The starting design was a 93-residue minibinder, modelled with its strands and loops against a largely helical surface of a methyltransferase domain-containing protein from Desulfovibrio.

Target sequence: MKRPAAHAREMPGTGGAPSAGKGRPPGHEPSRPADVVMARFVLEAQFHLLERALAAWPRRAAALLDVNCGSGALLPCLWACGFEVDAVEADAAARARAQTRCPSATIMAGRDDDLPVEDDAYDWVLLHLQEPHRLVPALAEARRVARRGFAVTFWNRHSLAGLCARLARASLPGPAASWWEVRGALRRLGLGPGGTASLSVLAAPMNTWRKASPLAACNHWLTGLPLGAWGVFRCFLGGGGSVTPLALRLGARLGRGMDERLGPPEPALEYGRKSFSARARDCDREGRVP

Starting binder sequence: MRRFNATVLYHSFATGEYDVVATRTYPAEVDFPDEDLEWDVKKAYVRAVVLEHIEADPDVGPGYDYATVFAFDLDGPNPDKPAYNFLFWKPED

Computed backbone of the complex, before any changes:
């Protein structure tokens, strides 16, 4: 792939996260060569959590806005879930990289506390918290833009990994926020527990974030408790006016971009074609039959 | 038999500058046993055929960590837009 260095270069962004002032990846993305194994493990865990958390948004072809998308590491999984994804990111270099990962998306320049879109422009909004001190205005903007609901992801300061990192004078991969402050901010916006769900992943300390660790399964486990290092709160806004294409609900009934089979299936052409349907009916958890 | 072109972007976790390290287009012919199958079932058949091409391609080798797939239905009503999108994690060894 050739790099078009001859194109006009943008000046560094002014509204980006302090740690990423010159286009460094956001804290939720891989950033160091020595950590390649950890970076893959973390991304797999994040994808797993998002697939499960967003399954309640079972709208194929639904419009989703990914706020603070960084260099777009999560955009492909949102596409695979079946959303039509656009994004917002303040850093120009990050936007350029994100565009290569999701070519059909519109990736806009903007801040999470002043989104460059109109009220109710998207069915769903996914906010990756980059600046914890902007928590309330960022959530307010996510709510303004979302027709049906929004979610916020964040590194959890009160996780076991967060506590262990503090004791070791290290830090989580990105800016950490208090689980209770995020929950409190949602309550101040009128989003009580009836329409709000939470999940977290990466429940063991950071030195176990690799496949070879005996605690790898613990890190993959999803929990509603504030134990995991990476968390999400998902909120419904009660907007029940589905506009259509509910006609596409066949493939979007369960957010079909989520592959609920934990291992990739073996390619068995004849068997896979018929038994796939039979298995969906017989297996309680796979497909969407249960 | 339905004809697909599967464009596959191969991604690698290199040096914090993670990029697409290869792009390939594979012809994929998929024999659906019934054209009235649910969308998820059809996707699984397409995925299986595309995975065979990914696993068989020696030129990509061990140089990627995951792949994203855009499968275009050449016999469908919108052959210029992907009919199926999916992601494949390369197994670790």

Binder F13 and W89 lay against target R40 and L43, while binder T68 rested on target P76, and binder F70 and N85 met target W79. Salt bridges joined binder D19 to target R97 and binder E92 to target R40. All structures and binding effects here were computed, not measured, and may be mistaken. Each candidate was made from the best design so far, the incumbent, and compared with it; mutations always refer to the binder.

## Candidate 1: W89H/E92Y

W89, on the fourth strand, covered target R40, L43 and E44. In the following loop, E92 paired with target R40 and touched K211, but sat near the like-charged E44. Per the model, W89H/E92Y probably lowered affinity, and it was set aside. No reliable pose emerged. Losing a broad ring, a salt bridge or both could have been responsible.

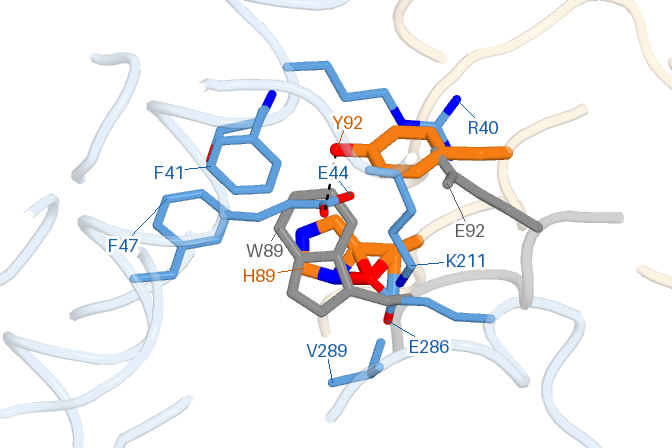
W89H/E92Y near target R40, E44, F47 and K211, with old side chains gray, new ones orange and target residues blue. These views use one predicted model apiece and draw its polar contacts as dashes; the text goes by what most predictions agree on, which may be fewer bonds.

## Candidate 2: W39Y/E92D

W39, in the first helix, leaned on target R60, while E92 bridged to target R40. With W39Y/E92D, predicted binding stayed about where it was, and the incumbent remained. Y39 still met target R60, and D92 formed salt bridges with target R40 and K211. The pose shifted and binder D65 lost its backbone hydrogen bond to target R40, so gains and losses may have cancelled.

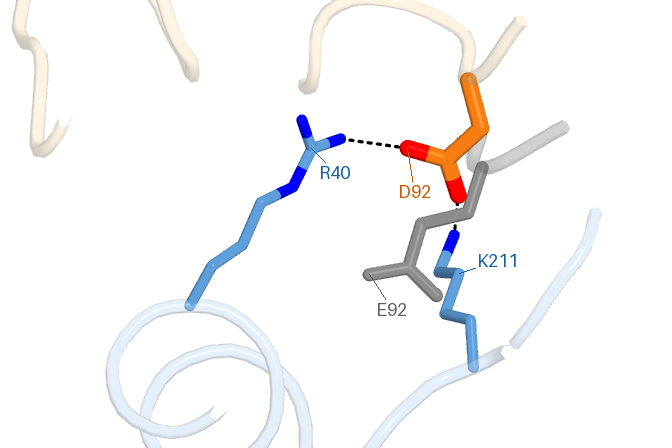
E92D beside target R40 and K211.

## Candidate 3: E38H/E92D

The same shortening of E92, next to target R40 and K211, came with a mutation of loop residue E38, which had no steady target partner. Modelled binding held level with the incumbent, which stayed. H38 found no partner either, and D92 only grazed its two. Binder E17 and Y18 settled against target R97 and A73, respectively, perhaps compensating.

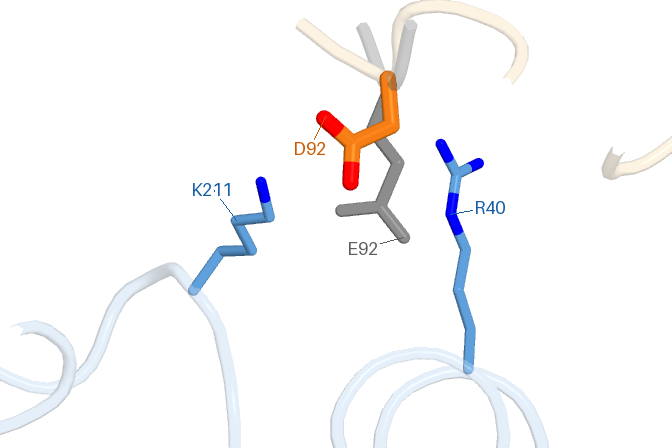
E92D with target R40 and K211, the old binder laid onto the new pose.

## Candidate 4: Y18G/F86T

Two aromatic residues were replaced: loop residue Y18, which brushed target R97, and F86 on the fourth strand, which scarcely reached target A80. The binder with Y18G/F86T was predicted to outbind the incumbent by a wide margin and took its place.

It adopted a different pose, with G18 making a backbone hydrogen bond to target R101 and T86 still only skimming target A80. Glycine allows backbone shapes that other residues resist, which may have let the loop approach, although neither mutation was tested alone.

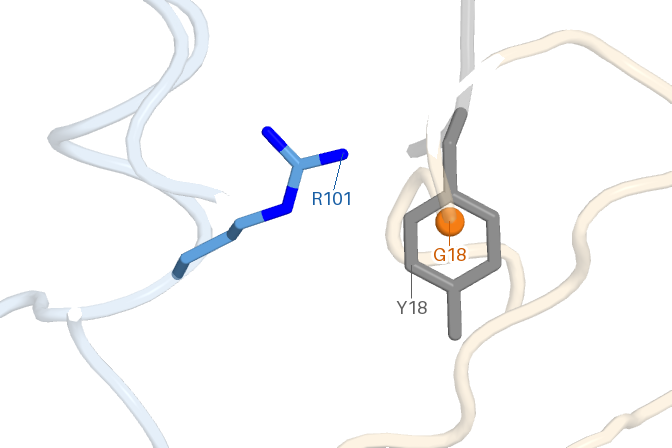
Y18G with target R101, the old binder laid onto the new pose.

## Candidate 5: K81R

Loop residue K81 formed a salt bridge with target E84. For the K81R variant, computed affinity held steady, and lysine was retained. Arginine made the same bridge in a shifted pose, suggesting that either positive side chain suited this acidic partner.

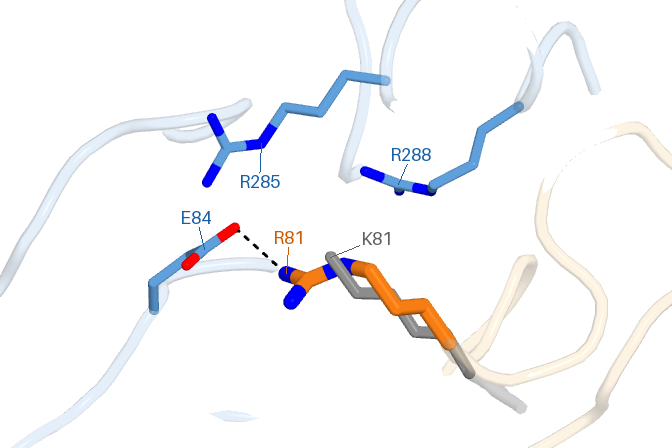
K81R near target E84, R285 and R288.

## Candidate 6: E17D/L87Q

Loop residue E17 made a backbone hydrogen bond to target R101, and L87, on the fourth strand, nestled against target F47 and P76. Per the model, E17D/L87Q probably reduced affinity sharply, and it was dropped. The pose was too uncertain to show new contacts. Putting polar glutamine against a hydrophobic patch was a plausible cost, though the shorter acid at position 17 may also have mattered.

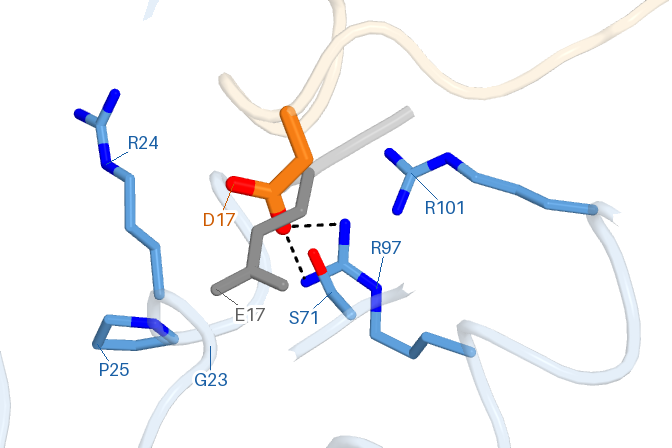
E17D with nearby target residues, including R24, R97 and R101.

## Candidate 7: N85A

N85, on the fourth strand, touched target W79 and hydrogen-bonded to its backbone. When it came to N85A, predicted binding got better, making this the incumbent. Alanine gave up the hydrogen bond but kept the packing. As the pose shifted, binder W39, F70 and P82 gained contacts with target G82, C102 and W79, respectively, while binder D65 stopped packing against target R40. The smaller side chain probably let the surrounding surfaces fit more closely.

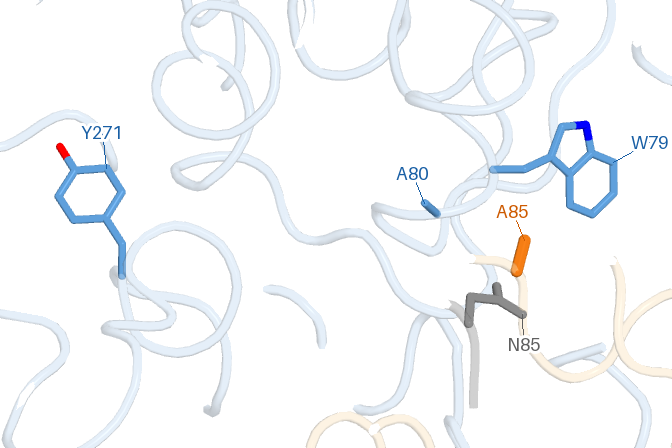
N85A beside target W79, A80 and Y271.

## Candidate 8: D19Y/A85V

D19, on the second strand, held salt bridges with target R97 and R101, and A85 sat against target W79. Modelled binding deteriorated with D19Y/A85V, so the incumbent stood. In a different pose, Y19 lay against target R97 with neither bridge, and V85 touched target W79 and A80. Removing the charge between two arginines was a likely penalty, but extra bulk at position 85 could have contributed.

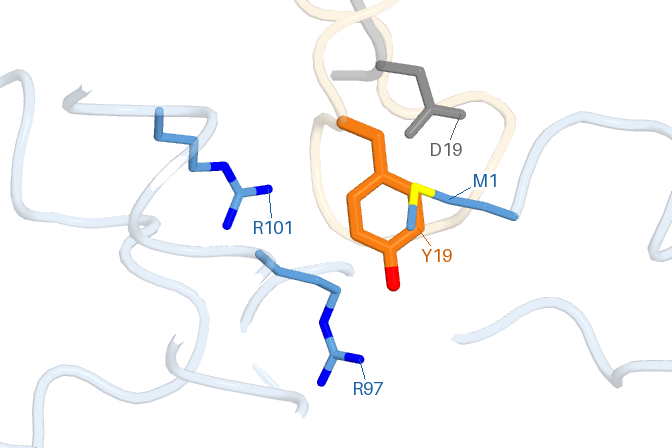
D19Y near target R97, R101 and M1.

## Candidate 9: D40G

D40, in the first helix, paired with target R59. The binder with D40G roughly matched the incumbent in predicted affinity and was not kept. Glycine made no lasting target contact, so this salt bridge appeared dispensable, perhaps because pairing the charges scarcely repaid the cost of displacing water.

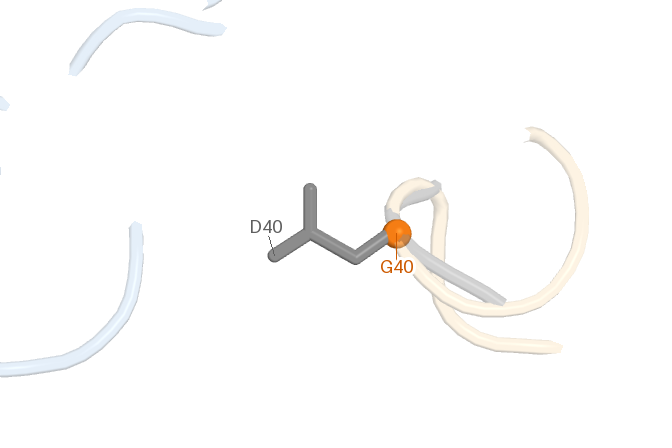
D40G, with the old binder laid onto the new pose and no target residue close enough to draw.

## Candidate 10: T68V/P82D

T68, on the third strand, touched target P76, while loop residue P82 rested on target W79 and S104. For the T68V/P82D variant, computed affinity declined, and both mutations were discarded. V68 still met target P76, but D82 had no steady partner, and binder F70 lost target C102. Trading a rigid, nonpolar ring for an acid may have loosened this patch, though an effect of valine could not be excluded.

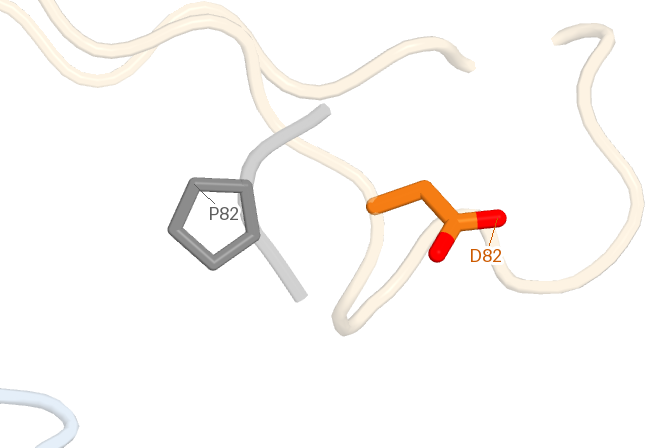
P82D, with the old binder laid onto the new pose and no target residue within drawing range.

## Candidate 11: G16K/T68S

Loop residue G16 lightly touched target V36 and A39, and T68 lay on target P76. Per the model, G16K/T68S probably boosted affinity, and it became the incumbent. K16 packed against target V36, presumably through its long hydrocarbon stem, while S68 kept target P76. Binder Y66 and L87 gained packing with target F47 and P76, and binder D65 exchanged its backbone hydrogen bond to target R40 for packing. Either mutation could have encouraged this broader fit.

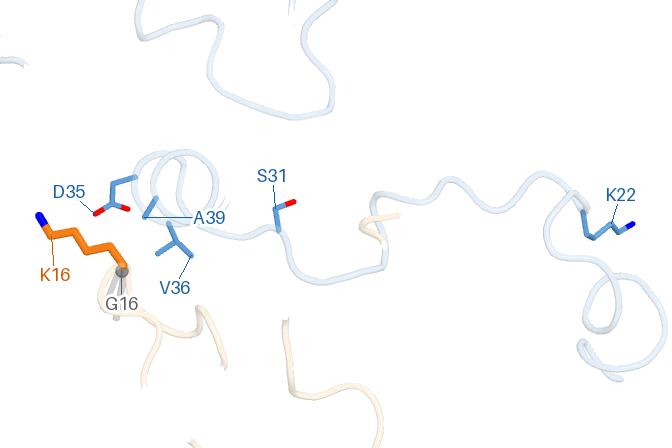
G16K with nearby target residues, including D35, V36 and A39.

## Candidate 12: K81L

K81 still supplied the salt bridge to target E84. With K81L, predicted binding got much worse, and lysine stayed. The variant could not be placed with confidence. Since arginine had been tolerated and leucine cannot pair with an acid, positive charge was probably what this position needed.

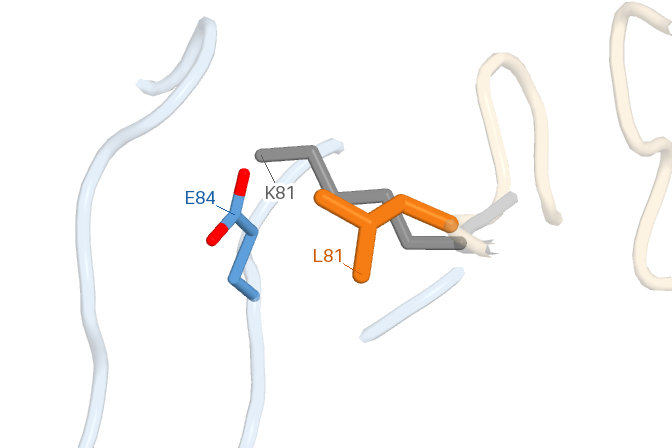
K81L with target E84, the variant laid onto the earlier design's pose.

## Candidate 13: T86I/L87I

On the fourth strand, T86 grazed target A80, while L87 fitted among target F47, P76, C77 and A80. Modelled binding held steady with T86I/L87I, leaving the incumbent in place. I86 remained peripheral, and I87 kept only target F47 and P76. Binder F70 and A85 gained target P76 and A80, while binder W39 lost target R60. Preserving the main hydrophobic contacts apparently sufficed.

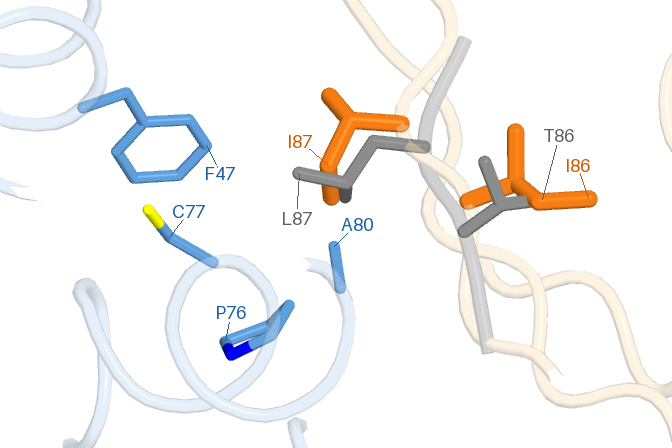
T86I/L87I beside target F47, P76, C77 and A80.

## Candidate 14: W39Y/L87V

W39 lay against target R60 and G82, and L87 occupied the patch around target F47. The binder with W39Y/L87V was predicted to match the incumbent and did not replace it. Y39 only brushed target G82, V87 retained target F47 and P76, and binder E92 lost its bridge to target R40. The contacts alone did not explain why these losses cost so little.

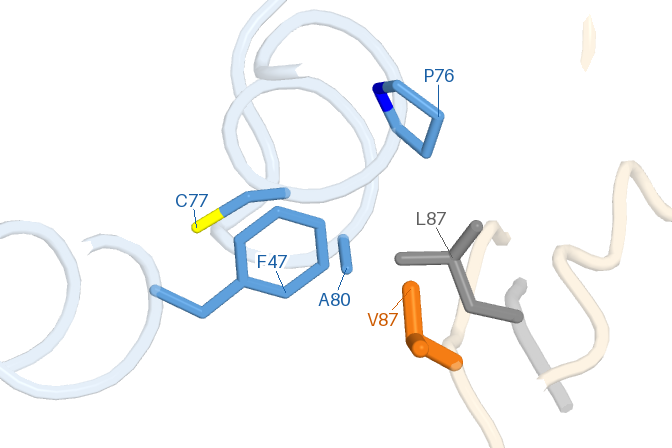
L87V facing target F47, P76, C77 and A80.

## Candidate 15: L9F

L9, on the first strand, rested against target R101. For the L9F variant, computed affinity was about unchanged, and leucine was kept. Phenylalanine met target P103 instead as the pose shifted, possibly trading one contact for another of similar value.

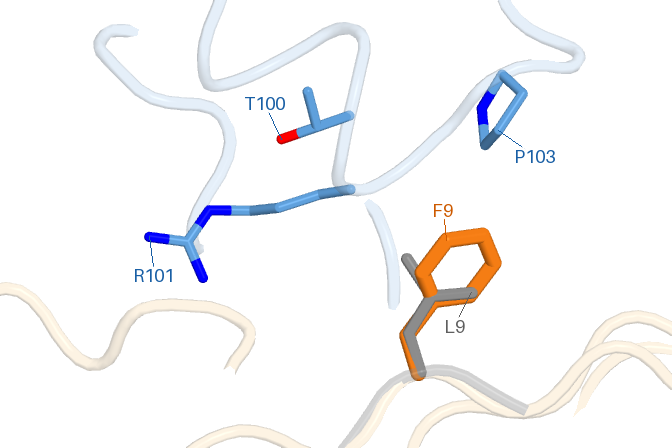
L9F with target T100, R101 and P103, the old binder laid onto the new pose.

## The final design and what the predictions favored

Candidate 11 ranked best overall, carrying G16K/Y18G/T68S/N85A/F86T. Its interface was confidently modelled, and its predicted binding was far better than that of the starting design.

Final binder sequence: MRRFNATVLYHSFATKEGDVVATRTYPAEVDFPDEDLEWDVKKAYVRAVVLEHIEADPDVGPGYDYASVFAFDLDGPNPDKPAYATLFWKPED

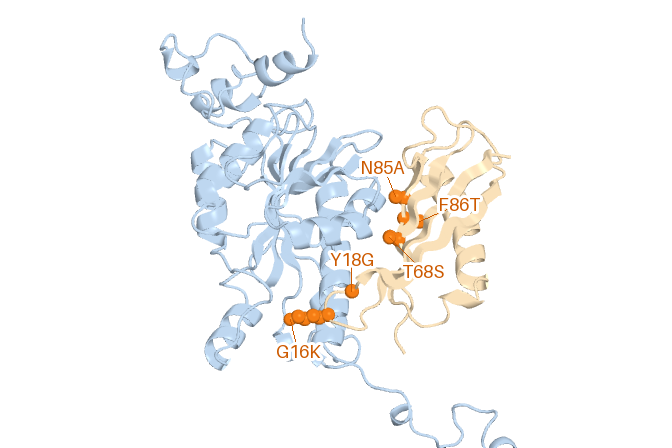
The whole final complex, with the target pale blue, the binder pale orange and side chains that differ from the start as orange spheres.

The predictions favored a hydrophobic centre, with binder F13, Y66, L87 and W89 over the target's L43, F47 and P76 surface, and binder F70, P82 and A85 around target W79. Position 87 accepted leucine, isoleucine or valine, and alanine was preferred to asparagine at 85. Glycine at 18 with threonine at 86, and lysine at 16 with serine at 68, were supported only as pairs.

Around that centre, the predictions favored complementary charge: lysine or arginine at binder 81 for target E84, and probably an acid at binder 19 for target R97 and R101. The salt bridges from binder D40 and E92 seemed less important. The clearest thing to avoid was removing the positive charge at 81. Paired mutations also cautioned, less directly, against polar replacements at 82 or 87, a smaller ring at 89, and losing the acid at 19.